# Nanobody replacements against bacterial RadC

The target was the bacterial DNA repair protein RadC: MARQLALFEKAGSYAQTKEKVYRVQVVRLQMVREASLATYVRTIGTPADVADLVRPLLEGADREHFLVLCLDTKNRVSAIHTVSVGTLNSSPVHPREVFKAAILANAASVILAHNHPSGDPEPSRDDREVTARLVECGKILGIGLLDHVVLGEGRFYSLKEAGLL

The starting nanobody, numbered sequentially along its chain: QVQLVESGGGLVQAGGSLRLSCAASGFTISGSAMYWYRQAPGKEREWVAAITSTGDSTRYADSVKGRFTISRDNAKNTVYLQMNSLKPEDTAVYYCNVFAPAGPGLYNFYWGQGTQVTVSA

Modelled complex:
Amino acid sequence: MARQLALFEKAGSYAQTKEKVYRVQVVRLQMVREASLATYVRTIGTPADVADLVRPLLEGADREHFLVLCLDTKNRVSAIHTVSVGTLNSSPVHPREVFKAAILANAASVILAHNHPSGDPEPSRDDREVTARLVECGKILGIGLLDHVVLGEGRFYSLKEAGLL
Amino acid sequence: QVQLVESGGGLVQAGGSLRLSCAASGFTISGSAMYWYRQAPGKEREWVAAITSTGDSTRYADSVKGRFTISRDNAKNTVYLQMNSLKPEDTAVYYCNVFAPAGPGLYNFYWGQGTQVTVSA
Repeated sequence: MARQLALFEKAGSYAQTKEKVYRVQVVRLQMVREASLATYVRTIGTPADVADLVRPLLEGADREHFLVLCLDTKNRVSAIHTVSVGTLNSSPVHPREVFKAAILANAASVILAHNHPSGDPEPSRDDREVTARLVECGKILGIGLLDHVVLGEGRFYSLKEAGLL
Repeated sequence: QVQLVESGGGLVQAGGSLRLSCAASGFTISGSAMYWYRQAPGKEREWVAAITSTGDSTRYADSVKGRFTISRDNAKNTVYLQMNSLKPEDTAVYYCNVFAPAGPGLYNFYWGQGTQVTVSA
């Protein structure tokens, strides 16, 4: 059928056989030091050590700041990363953003910390749900979640010590 | 009930020394880092010194480094601030401070009532 052949020719099937060059990005991965925090907290032994370490970063903030603390095998904090900062339409904390920092820091474990601008450190339902997801992700990745510490006004809450972790 | 009671303040001439004590009750300091803050008249309260729960690490504000030494005696449930080479600008009310357990998972930030240090020229 001549009409059938003409349709194939007009569709440009032969023009699509021309040589194509694909460009693939060749990348390297690295952590870039943005700043440093002067602290006396060498190792994490108690939830209060976490609270003391992060208080300069979180105290007085008018929004929620969600931090991941990357720990080595001796519970020394090797990196702190801000995973999210609250807005009018707060974004959920996603496991990929938490563990991306942990993997690049070669963390043995992580601790989560965030503040409640209200001053009440009691974890919300969302806080508990995100914590449960991060525990499961940590089990899969071999990078355990040791605690989630919530800072309020003059107070903090340890989910680990409350039996919620 | 958690309480922190500072003592050892007073009037001293410039170049002199004082030793402040902070006696804790209602909890055991051995599990907690301890802090000294001060507040001069008309100024914000400022951090002075910190010591880890084990005493293996200490930190100081730049304005007091080399002159002040924080220490702890866990057996006496007490933290100390040795203040040497005192200057008039060290005049302030000195407070000790701690996060201590207040219930399952909950920690409160406790302050002492303070002790007055006055350094005369």

All structures and binding effects described here came from computational prediction, not laboratory measurement.

## CDR3 near target E161, CDR2 near target Y40

The first candidate was P104N+Y107N, with the starting design as the reference. In CDR3, P104 grazed target Y157 and A162. Y107 lay against target F156 and E161, hydrogen-bonding to E161 and pairing backbones with F156. This variant was predicted to bind far less strongly. No reliable pose emerged, so lost aromatic contact and lost proline rigidity remained only possible explanations.

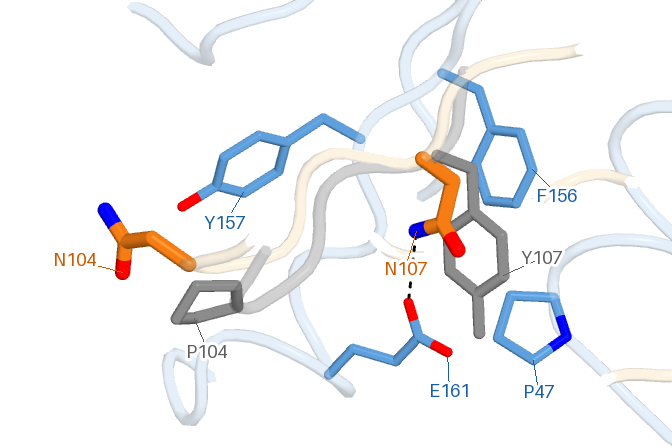
P104N+Y107N near target F156, Y157 and E161, with old side chains gray, new ones orange and target residues blue. The close-ups each come from a single predicted structure, whose polar contacts are dashed; the text follows the consensus of the predictions, so the two can differ.

S57M+Y107Q changed the same tyrosine along with CDR2's S57, which hydrogen-bonded to the backbone of target Y40. With these swapped in, the nanobody was predicted to be a much weaker binder. Its placement was uncertain. Methionine lacks serine's hydroxyl and glutamine lacks tyrosine's ring, and either loss could have mattered.

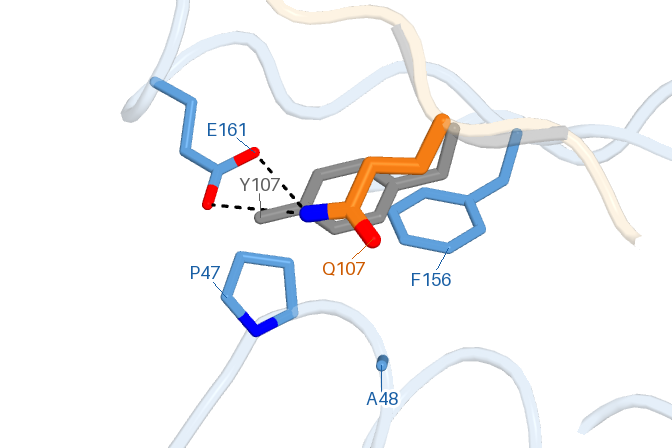
Y107Q near target P47, A48, F156 and E161.

As for A50P+Y107M, which replaced that tyrosine and a CDR2 alanine resting against target Y40, modelled binding ended up far worse. There was again no trustworthy pose. Proline may have distorted the binder's strand, or methionine may have missed the hydrogen bond to target E161.

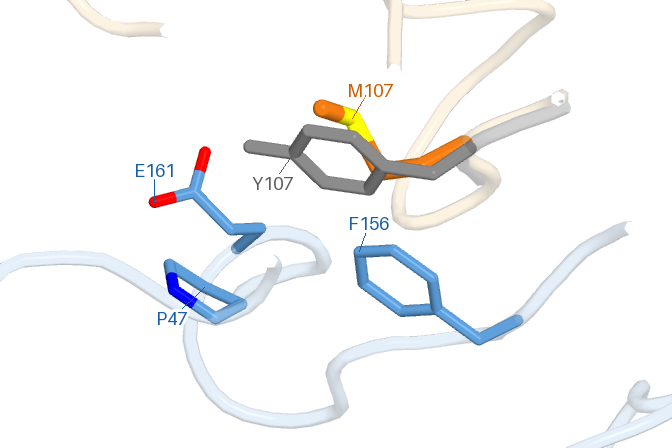
Y107M near target P47, F156 and E161.

## CDR3 along the target strand

L106Q replaced a leucine lying against target R155 and Y157. The variant was predicted to bind less strongly. Q106 kept only the Y157 contact, and binder Y35 and S57 lost their hydrogen bonds to target Y40, although W47 gained contact with Y40, and F99 with target A48 and D52. Leucine perhaps suited the nonpolar stem of R155 better than an amide did.

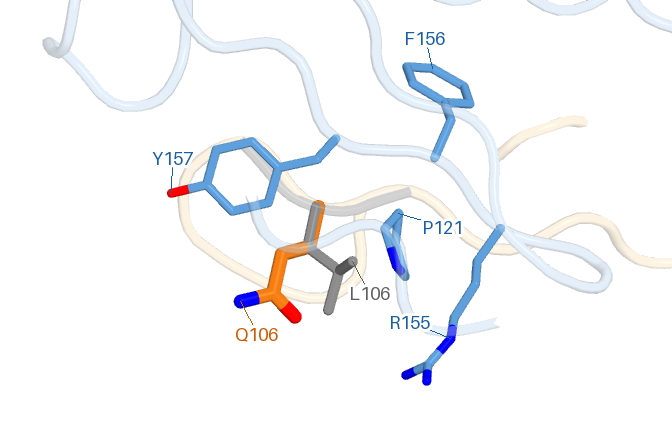
L106Q near target R155, F156 and Y157.

Y107R+F109M changed the tyrosine beside target F156 and E161, plus a phenylalanine that touched target G154 and paired backbones with it. The pair gave a stronger predicted binder and became the reference. Both positions kept their backbone bonds and packing against the strand, and R107 formed a salt bridge with E161, while binder Y35 lost its bond to target Y40. The charge pairing was a plausible reason, though M109's share could not be separated.

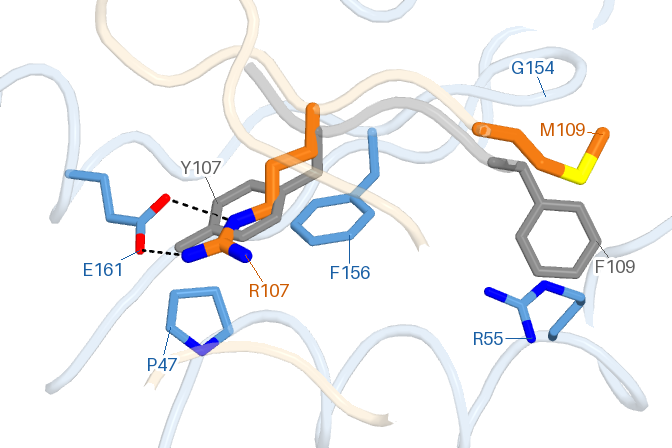
Y107R+F109M near target G154, F156 and E161.

In the new reference, F99 leaned on target R155 and F156, and N108 hydrogen-bonded to R155. With F99M+N108V, computed binding ended up better, and both replacements were carried forward. M99 extended its contacts to target G154, while V108 only brushed G154 and R155. Flexible methionine may have fitted the surface more closely, or valine, which favors extended backbones, may have steadied CDR3.

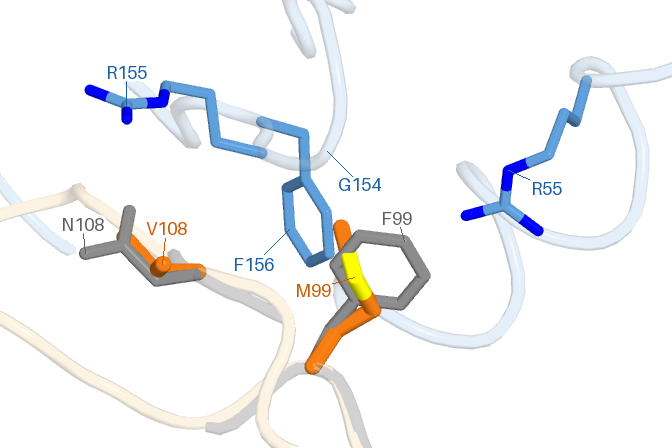
F99M+N108V near target G154, R155 and F156.

V108L enlarged that valine, which only brushed target G154 and R155. The variant was expected to bind far less strongly. L108 actually made fuller contact with R155, so the contacts did not explain the drop. Leucine lacks valine's branch next to the backbone and may have supported the strand's shape less well.

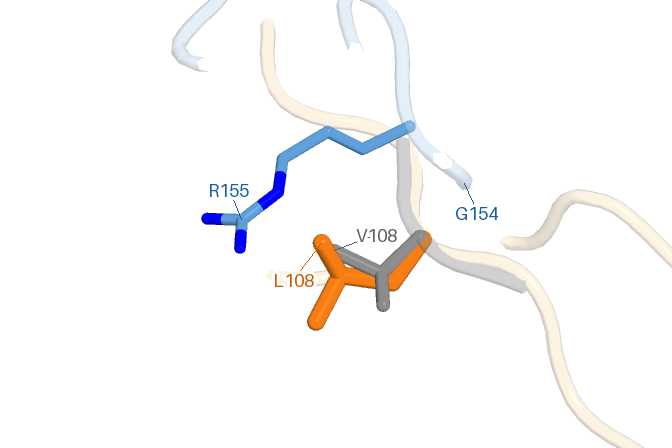
V108L near target G154 and R155.

D56R+V108P replaced the same valine and a CDR2 aspartate that lightly touched target R42 and T43. The prediction was a much weaker binder, with no dependable pose. Arginine could have been repelled by R42, and proline could have disturbed the backbone pairing of its neighbors, binder R107 and M109.

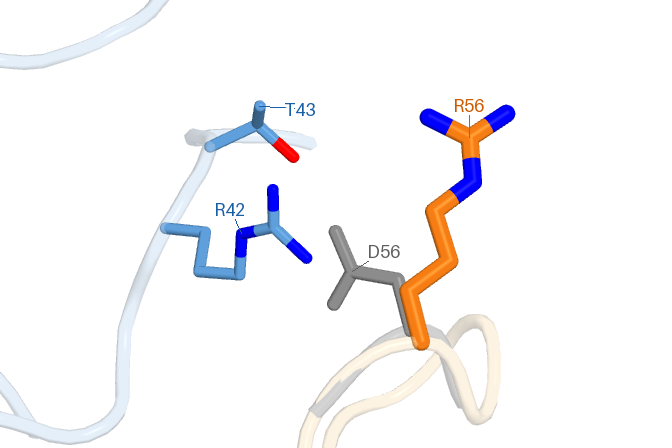
D56R near target R42 and T43, with the variant laid onto the earlier design's pose.

## The target's helix, loops and strand

As for S53E, which replaced a CDR2 serine hydrogen-bonded to target T46 and D49, predicted binding ended up worse. E53 merely skimmed T46. Binder A50 and T52 lost contact with target Y40, and S57 lost its bond there, while W47 and L106 gained contacts with target Y40 and Y157, respectively. A longer, negative side chain beside acidic D49 may have pushed CDR2 out of place.

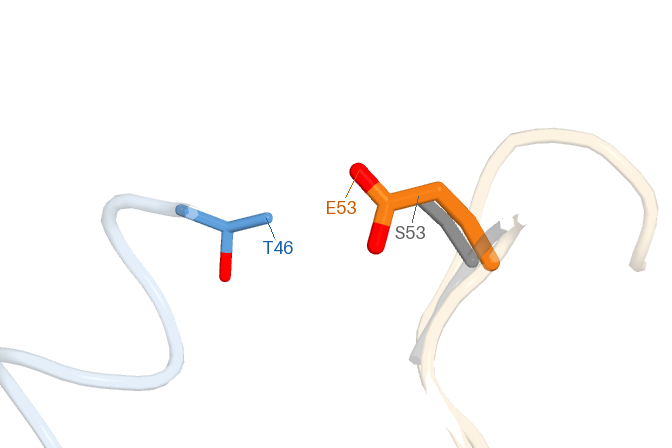
S53E near target T46, with the old binder laid onto the new pose.

S32A+G105A changed a CDR1 serine that grazed target A48 and a CDR3 glycine whose backbone bonded to that of target S158. The variant was predicted to bind far less strongly. It could not be placed with confidence. Glycine permits tight approaches and backbone angles that alanine resists, which made G105A a suspect, but neither replacement was tested alone.

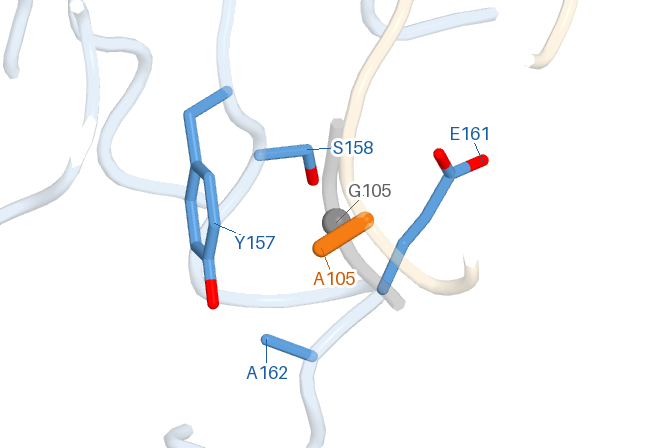
G105A near target Y157, S158, E161 and A162.

Y35F+A50I altered a CDR1 tyrosine that touched and hydrogen-bonded to target D52, and the alanine against target Y40. Together they gave a much weaker binder in the model. F35 touched Y40 and D52 but had no hydroxyl to bond with, and I50 still met Y40. Binder S53 lost its bond to target T46 and S57 lost its hold on Y40, though V108 gained contact with target R155. The missing hydroxyl, crowding by isoleucine, or both may have been responsible.

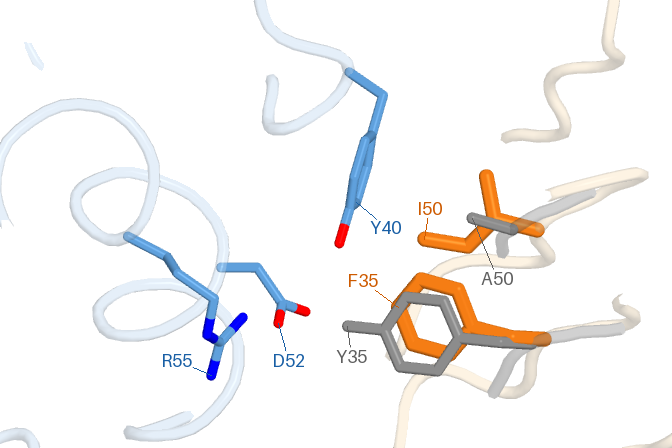
Y35F+A50I near target Y40, D52 and R55.

L106E+R107K replaced the leucine against target R155 and the arginine that lay along target F156 and formed a salt bridge with E161. Binding was expected to end up far worse. No credible pose was found. Lysine kept the charge but not arginine's flat, multiply bonding tip, while glutamate removed a hydrophobic side chain, so either could have been at fault.

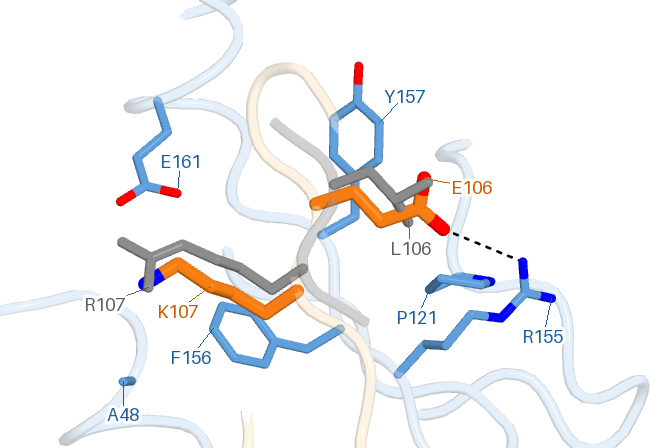
L106E+R107K near target R155, F156, Y157 and E161.

D56L changed only the aspartate in light contact with target R42 and T43. The variant was predicted to bind less strongly. L56 found no steady partner and the pose shifted: binder A50 and T52 left target Y40 as W47 met it, and S53 lost its bond to target T46. The negative charge near R42 may have helped position CDR2 despite its slight contact.

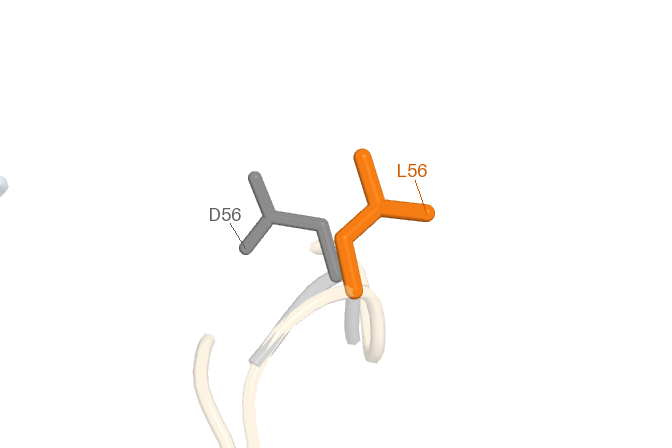
D56L, with the old binder laid onto the new pose and no target residue close enough to be drawn.

A33S replaced a CDR1 alanine that just reached target Y40, A48 and D52. The nanobody ended up a stronger predicted binder, and this candidate became the reference. S33 hydrogen-bonded to D52, joining binder Y35 there, while S53 lost its bond to target D49. The hydroxyl apparently gave the D52 carboxylate another partner with little added bulk.

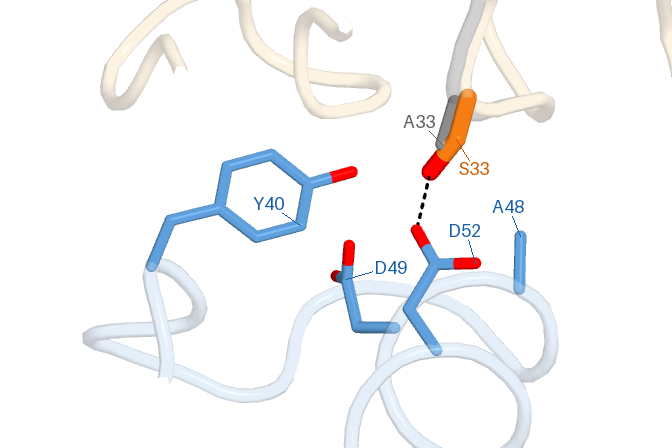
A33S near target Y40, A48, D49 and D52.

As for L106W+R107L, which replaced the leucine against target R155 and the arginine engaging target F156 and E161, computed binding ended up far worse. The pose was unresolved. Leucine could not form the salt bridge, and tryptophan may have been too bulky.

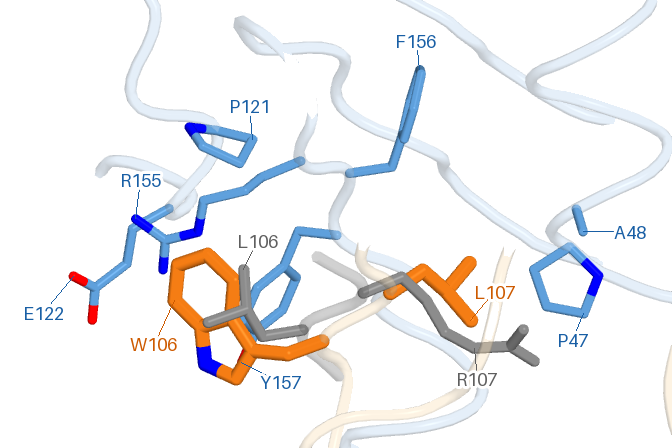
L106W+R107L near target R155, F156 and Y157.

## The whole interface

The best design carried A33S+F99M+Y107R+N108V+F109M. It was predicted to bind far better than the start, with a confidently modelled interface.

Its sequence was: QVQLVESGGGLVQAGGSLRLSCAASGFTISGSSMYWYRQAPGKEREWVAAITSTGDSTRYADSVKGRFTISRDNAKNTVYLQMNSLKPEDTAVYYCNVMAPAGPGLRVMYWGQGTQVTVSA

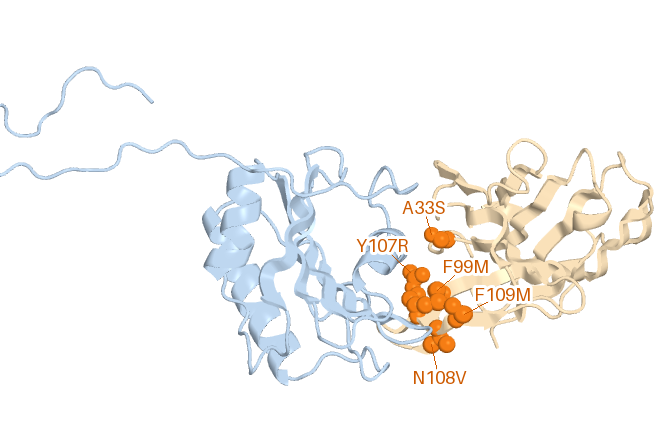
The final complex, with the target pale blue, the binder pale orange and side chains that differ from the start shown as orange spheres.

The predictions favored a CDR3 running along the target's strand, with binder G105, R107 and M109 pairing backbones with target S158, F156 and G154. They favored methionine at 99, leucine at 106 against target R155, valine at 108, and arginine at 107 to span target F156 and E161. The other replacements at 107 all fared poorly, though each came with a second change.

In CDR1 and CDR2, the predictions favored hydroxyl groups: S33 and Y35 for target D52, S53 for target T46, and S57 for the backbone of target Y40. Binder A50, T52 and R59 also surrounded Y40, and aspartate was preferred at 56, near target R42.

The clearest things to avoid, each tested alone, were leucine at 108 or 56, glutamine at 106 and glutamate at 53. Paired replacements also suggested caution with proline at 50 or 108, added bulk at 50 or 105, and loss of the Y35 hydroxyl.